# Side-chain changes in a minibinder against FdhD

Our target is the sulfur carrier protein FdhD from Rhodobacterales, or possibly one domain of it: MSAPTDNLPDEVAVALVLNGSTVAVLMSTPHDLTDLLRGFAVSEGIVERGADVTECEVHEYDEGIEVRGRIAQERASALDARRRASVGPVGCGLCGIESLTAATAKPPHVPPAAPTLFKAVRVSLAALNAQQVMHQQSRAMHAAAVFTAHGLQMVREDVGRHNALDKLIGTFADTPMQNAGILMTSRLSIDLVQKCARAGLSALFSVSRPTKAAVELAREIGMTLGVVTPSDIIFYAGAPKEADQ

Our starting design is a minibinder of 64 residues: GLTHEERVRLLLRAARLLRKKGVSDDDIRQLFRDFYARVINMEDQELDPADLARFMAEVEKILQ

The predicted pose of the binder on its target:
């Protein structure tokens, strides 16, 4: 048997297919691809839960990879209608235009983050950093991690930050995690806030400062949004009450 | 990791696969416009219409 991965880069073109229709093309690290499809479907508002994407299959070709799944026909029809109503590139503006990417669906409001999360975010960052030190490619790989009051629970990585988050969401989409927060190693853009909201997540942290549009949306929908530094947590939205600090 | 040119080459090979699988040319154009916009957002860059046009011209070569 040949060693097929020896000739593949860490980054490949991936087509996501739902009910036989290609719904996205991505450049992705070719691991955890069924998680990617399930998470993408949740975070883009196509389905409510990752379990709603069934019959997931990964198919490799010389040209790239297809990841296939099935969803309820009414959801597929709604997606087709949404795409026919859309024109031009989604997310074509970075500053100030990022809000136009929400034309596909408004993100929901989220419940308040549990105060116990804020005490665990720094220890969770330390654990995430320890895992990333083992990667010589850490600057080329973005990480998305879920943590609870008990610390770091799961990590997914990808060359694309949106893919890393979607893979992560795909790991817990059967049962939404209660009292969980997300920790990213990348800048937080408005569409990362939207994806977290659609997954029912109330707290999003990173090591990098967010965009202005991401902060504005987080404040609007009630999401805690912050930056973790070696000595502190800087809250841009949803700051804890004085007694919780 | 891959250079920008290597990523574009791999992505354009995927366009050929999609066409072989019967995805319409209009759907392929939309998918790749969406991909480009997503990449620009991931890199926190402003959309440059000239760069988008150059990328889509490469897609058009695959579609003939």
């Amino acid at each position: 048997m040949s060693a097929p991965t020896d000739n593949l880069p860490d980054e490949v073109a991936v087509a996501l297919v739902l009910n036989g229709s290609t719904v996205a093309v991505l450049m992705s690290t070719p691991h955890d691809l069924t998680d990617l499809l399930r998470g993408f479907a949740v975070s883009e508002g196509i389905v409510e839960r990752g379990a709603d994407v069934t019959e997931c299959e990964v198919h490799e070709y010389d040209e790239g990879i297809e990841v296939r799944g099935r969803i309820a026909q009414e959801r597929a029809s709604a997606l087709d209608a949404r795409r026919r109503a859309s024109v031009g590139p989604v997310g074509c503006g970075l500053c100030g235009i990022e809000s136009l990417t929400a034309a596909t669906a408004k993100p929901p409001h989220v419940p308040p983050a549990a105060p116990t999360l804020f005490k665990a975010v720094r220890v969770s960052l330390a654990a995430l950093n320890a895992q990333q030190v083992m990667h010589q490619q850490s600057r080329a790989m973005h990480a998305a991690a879920v943590f609870t009051a008990h610390g770091l629970q799961m990590v997914r990585e990808d060359v694309g930050r949106h893919n890393a988050l979607d893979k992560l969401i795909g790991t817990f989409a059967d049962t939404p995690m209660q009292n969980a927060g997300i920790l990213m190693t990348s800048r937080l853009s408005i569409d990362l806030v939207q994806k977290c909201a659609r997954a029912g997540l109330s707290a999003l942290f990173s090591v990098s400062r967010p965009t202005k549009a991401a902060v504005e949306l987080a404040r609007e929908i009630g999401m805690t949004l912050g930056v973790v530094t070696p000595s502190d947590i800087i809250f841009y939205a949803g700051a804890p009450k004085e007694a919780d600090q | 990791g891959l250079t920008h040119e290597e990523r574009v080459r791999l992505l354009l090979r995927a366009a050929r696969l999609l066409r072989k699988k019967g995805v319409s040319d209009d759907d392929i154009r939309q998918l790749f416009r969406d991909f480009y916009a997503r990449v620009i957002n991931m890199e926190d860059q402003e959309l440059d219409p000239a760069d988008l046009a150059r990328f889509m011209a490469e897609v058009e070569k695959i579609l003939q």

Let's look at the site. Binder helices 1 and 2 lie against the target's strands, including a largely nonpolar stretch from T22 to M27. Helix 1 also meets the target's Y61 and the acidic E11, E63 and E66, while the end of helix 2 and the following loop reach target R161 and R187.

Nothing here is measured: every structure and every outcome is a prediction. We compare each mutant with the best design so far, the current lead, and every change is in the binder.

## K21E

We begin in helix 1, where K21 hydrogen-bonds to target Y61 and forms a salt bridge with target E66, close to R68. According to the prediction, the K21E mutant binds far worse than the current lead. It has no reliable pose, but a glutamate would presumably turn attraction to E66 into repulsion. We keep the lysine.

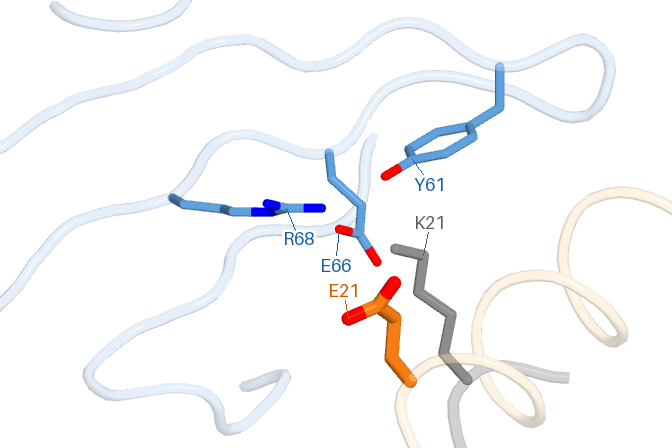
K21E laid onto the earlier pose, with the old side chain gray, the new one orange, and target Y61, E66 and R68 blue. Dashes in these pictures mark polar contacts in a single prediction; only those that persist from model to model count as bonds in the text.

## A37Y

A37, in helix 2, has no lasting contact with the target. When A37Y is applied, predicted binding stays about the same. The tyrosine does reach target I97 and L100, so added contact need not bring a benefit. Alanine stays.

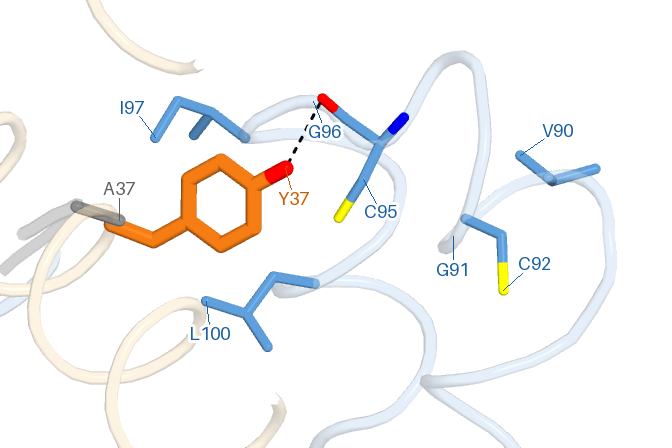
A37Y near target I97 and L100.

## E43A

Farther along helix 2, E43 only grazes target R161. When E43A is introduced, the modelled complex is far weaker. The binder cannot be placed with confidence, and so faint a contact doesn't explain so large a loss. We leave this change behind.

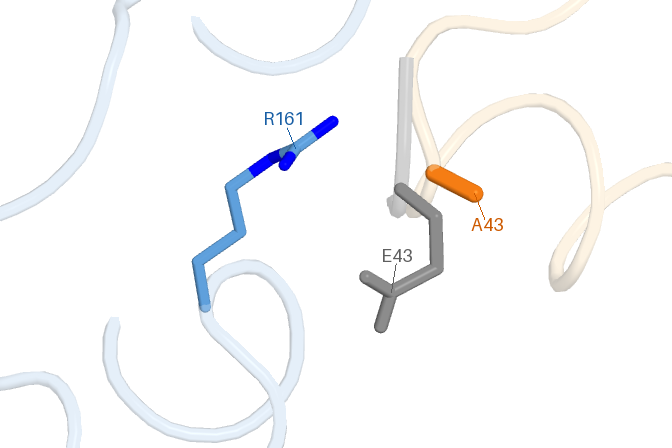
E43A beside target R161.

## L31F

L31, in helix 2, rests on target strand residues T22, V23 and A24. The L31F change seems to hurt predicted binding badly. No dependable pose emerges; perhaps a rigid aromatic ring cannot fit where leucine does. We keep L31.

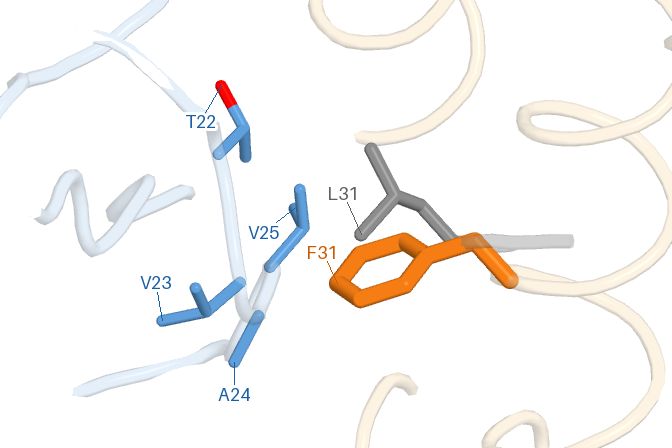
L31F against target T22 through V25.

## L52M

Over in helix 3, L52 makes no regular contact with the target. Versus the current lead, L52M is predicted to bind about equally well. Methionine finds no steady partner either, which probably explains the indifference, and the lead stands.

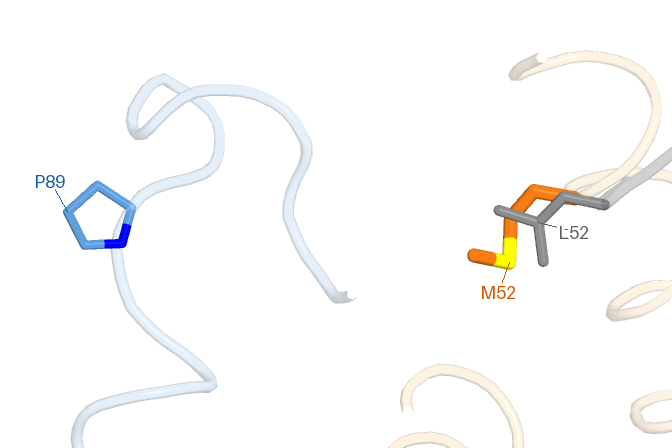
L52M with target P89.

## Q45E

Q45 sits in the loop after helix 2, also without a consistent target partner. The computed verdict on Q45E is greatly reduced binding. Glutamate makes no lasting contact either. The added charge might matter, but the contacts offer no explanation. Glutamine stays.

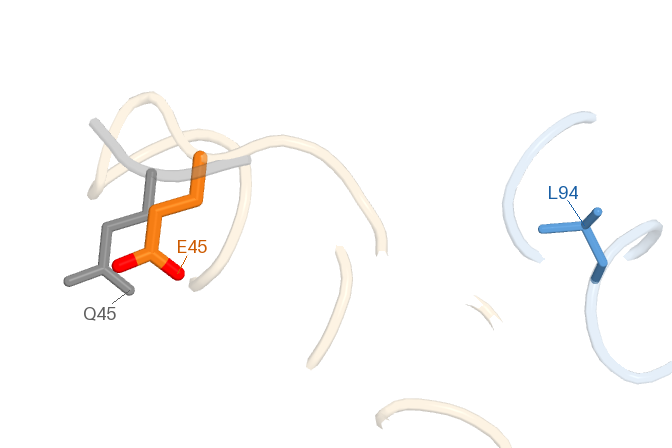
Q45E with target L94.

## L10A

Back in helix 1, L10 leans on target M27. According to the prediction, the L10A mutant binds better than the current lead. Alanine still touches M27, while binder L2 gains a backbone hydrogen bond to target E11 and binder L47 meets target L94. The smaller side chain may let the binder settle more comfortably. We carry L10A forward.

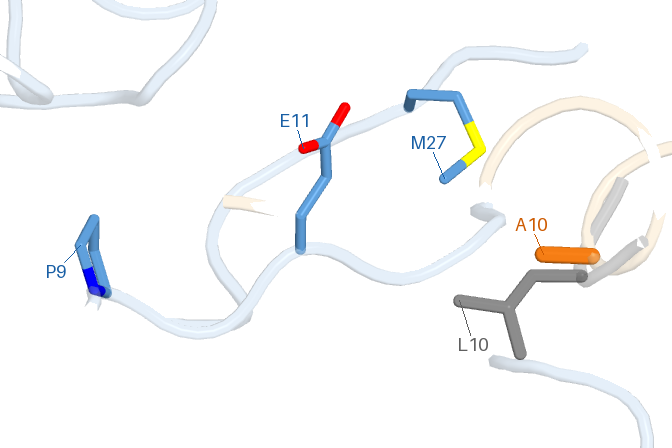
L10A among target P9, E11 and M27.

## L17M

Two turns along, L17 lies against target Y61 and E63. When L17M is applied, binding is expected to remain much as it is. Methionine keeps both partners, apparently an adequate substitute, although binder R13 loses its hydrogen bond to the backbone of target D62. We stay with leucine.

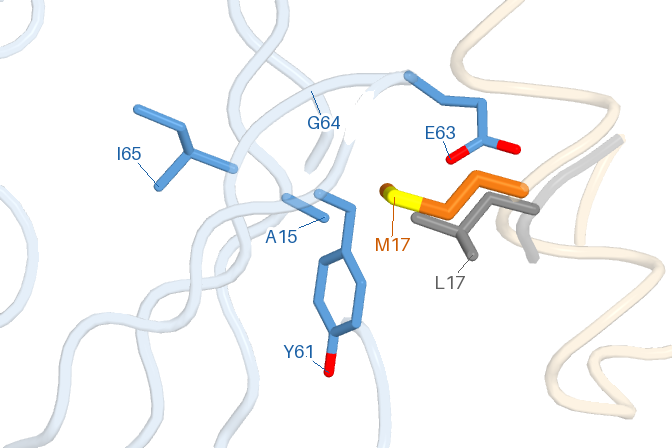
L17M near target A15, Y61 and E63.

## L47I

In the current lead, loop residue L47 touches target L94 and I97. When L47I is introduced, the modelled complex is about as tight as before. Isoleucine shifts to target I97 and L100. Elsewhere, binder D44 trades its salt bridge with target R187 for hydrogen bonds to target I190 and T211, among other gains and losses that may cancel. The lead holds.

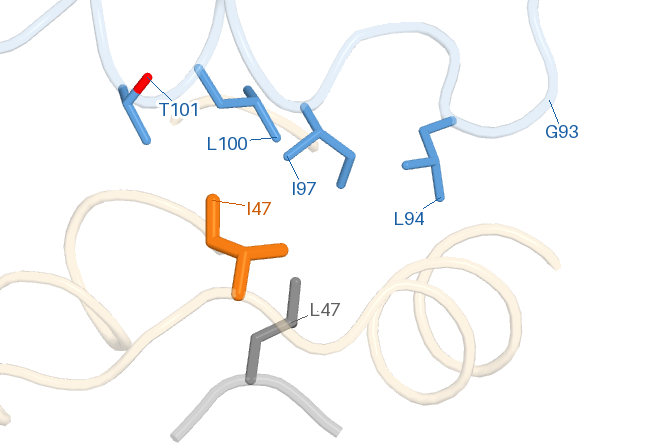
L47I with target L94, I97 and L100.

## A14M

A14, in helix 1, just brushes target A13 and E63. The A14M change seems to help predicted binding. Methionine reaches target A13, V14, A15, V25 and G64, plausibly filling a nonpolar space that alanine leaves open. That appears to outweigh losses elsewhere, including binder R13's hydrogen bond to target D62. Our lead now carries L10A and A14M.

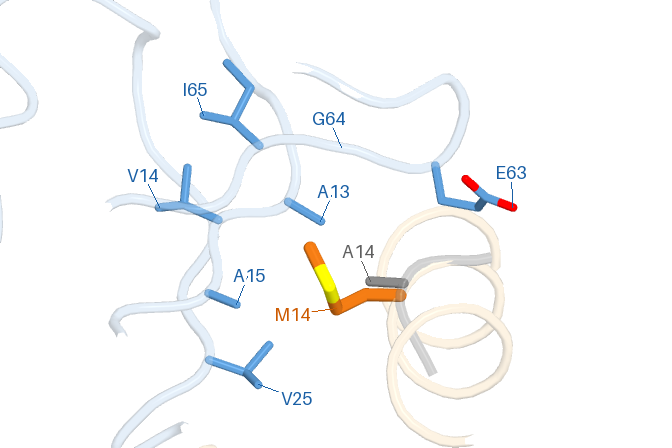
A14M among target A13, V14, A15, V25 and G64.

## L31Y

We return to L31, seated on target T22, V23 and A24. Versus the current lead, L31Y is predicted to bind far worse. Tyrosine hydrogen-bonds to the target's T22 backbone and touches V25 and R83, but leaves V23 and A24; binder E43 also loses a salt bridge to target R161. Taken with phenylalanine, this suggests that aromatic rings are too bulky here. Leucine stays.

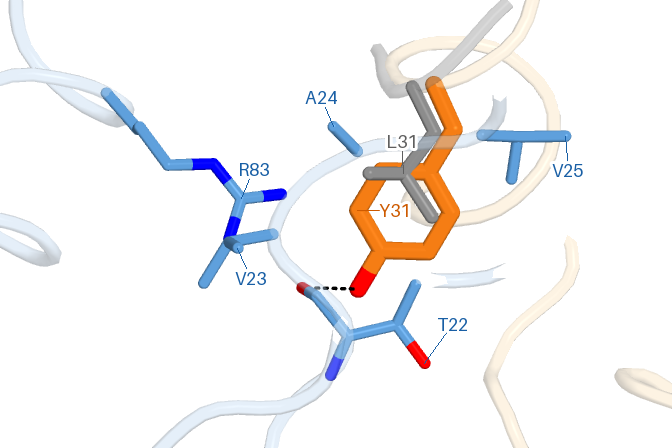
L31Y with target T22 through V25 and R83.

## E43L

In this lead, E43 forms salt bridges with target R161 and R187. The computed verdict on E43L is essentially unchanged binding. Leucine merely skims R161, so those bridges look dispensable, and lost charge alone is unlikely to explain the alanine result on the earlier design. We retain glutamate.

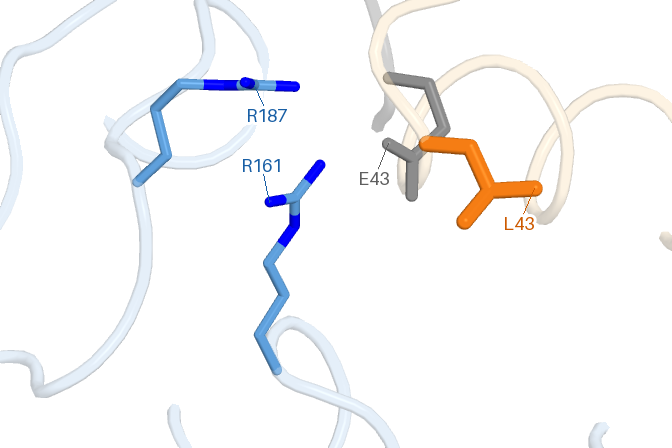
E43L beside target R161 and R187.

## G1N

At the binder's N terminus, G1 lightly touches target D10 and E11. When G1N is applied, we expect binding to persist about unchanged. Asparagine makes only glancing contact with target E11, A140 and V159, probably too little to matter. Binder E43's bridge to target R161 also disappears. We keep glycine.

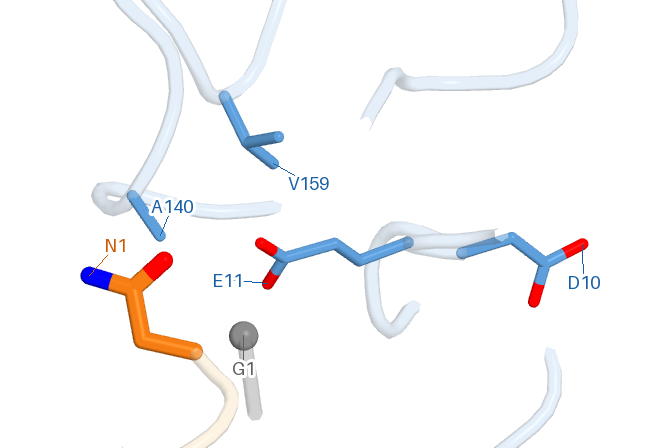
G1N near target D10, E11, A140 and V159.

## E43D

Now we shorten E43, the partner of target R161 and R187, while preserving its charge. When E43D is introduced, the predicted strength of the complex is hardly different. Aspartate scarcely reaches R161, but its binder neighbor D44 takes up salt bridges with both arginines, which may compensate. The lead is unchanged.

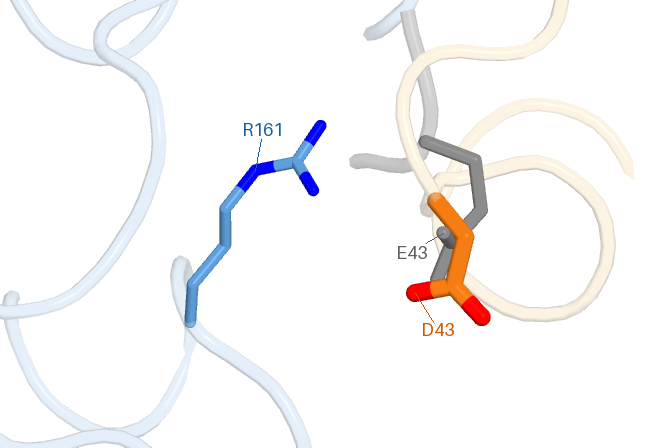
E43D beside target R161, with the old binder laid onto the new pose.

## F35A

F35, in helix 2, presses against target L26 and M27. The F35A change seems to help greatly in the prediction. Alanine touches target V25 instead. Binder N41 gains backbone and side-chain hydrogen bonds to target R161, and binder R13 regains its bond to target D62, though some contacts go, including a salt bridge from binder K20 to target E63. The ring may have been holding the binder away from a better fit. F35A joins the lead.

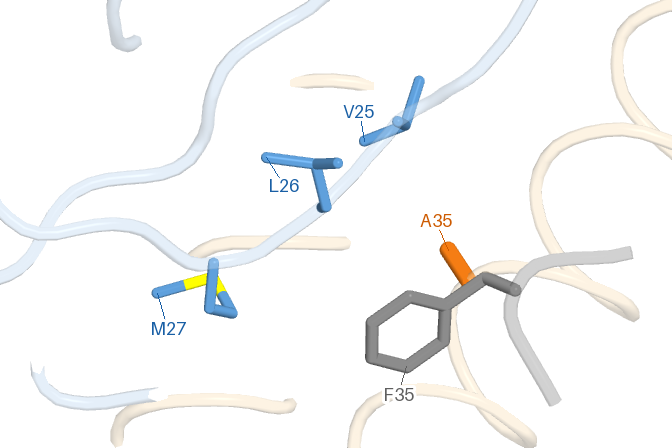
F35A against target V25, L26 and M27.

## L17V

L17 still rests on target Y61 and E63. Versus the current lead, L17V is computed to bind about equally well. The shorter valine keeps E63 and lets go of Y61, suggesting that this particular contact contributes little. We don't carry it forward.

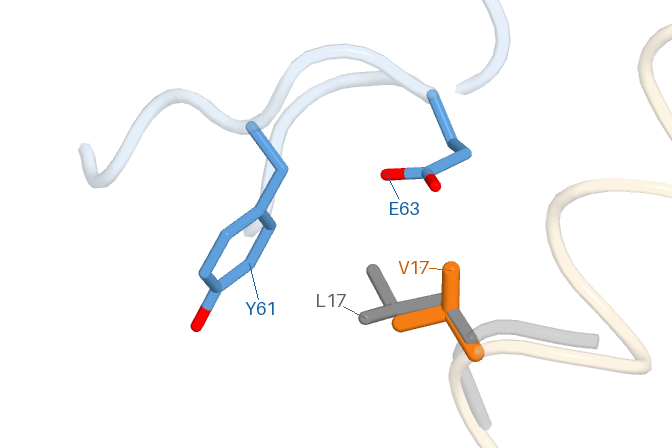
L17V with target Y61 and E63.

## L17F

What about a ring in place of L17, against the same target Y61 and E63? The predicted verdict on L17F is roughly unchanged binding. Phenylalanine keeps both and adds target E66, while binder K21 loses its hydrogen bond to Y61 and binder M14 slips off target V14. The position seems to accept varied nonpolar shapes. Leucine remains.

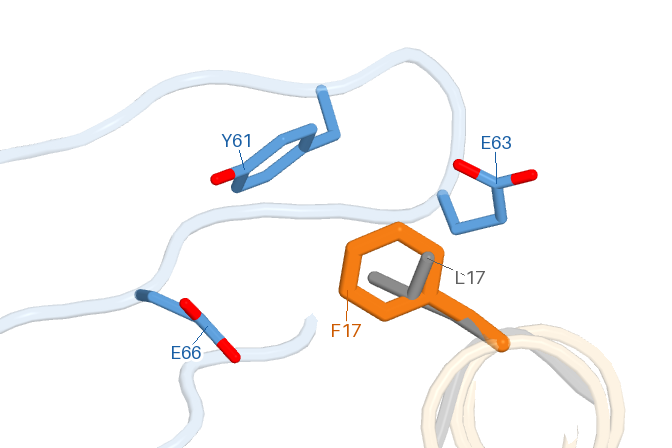
L17F with target Y61, E63 and E66.

## L10A, A14M and F35A together

The best design overall carries these three changes. It has a confidently modelled interface and is predicted to bind far better than the start.

Here is its sequence: GLTHEERVRALLRMARLLRKKGVSDDDIRQLFRDAYARVINMEDQELDPADLARFMAEVEKILQ

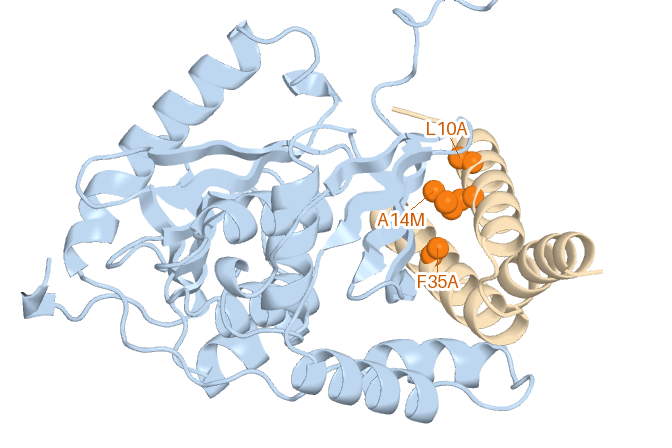
The whole final complex, with the target pale blue, the binder pale orange, and the side chains from L10A, A14M and F35A as orange spheres.

So what does this target want? Over its nonpolar strands, the predictions favor carefully matched sizes: alanine at binder positions 10 and 35, a long, flexible methionine at 14, and leucine at 31. Binder L11 and F32 also cover target M27 and V25, though we have no mutants to test their importance.

Around that core, the predictions favor lysine at binder position 21, facing target Y61 and E66. The best model also pairs binder R7 with target E11, binder N41 with target R161 and D191, and binder D44 with target R187. Binder position 17 accepts each nonpolar side chain tried, and positions 1, 37, 47 and 52 tolerate their single changes without gain.

To preserve predicted binding, avoid aromatic bulk at binder positions 31 and 35 and charge reversal at 21. Avoid glutamate at 45 and alanine at 43 as well, although the contacts don't tell us why.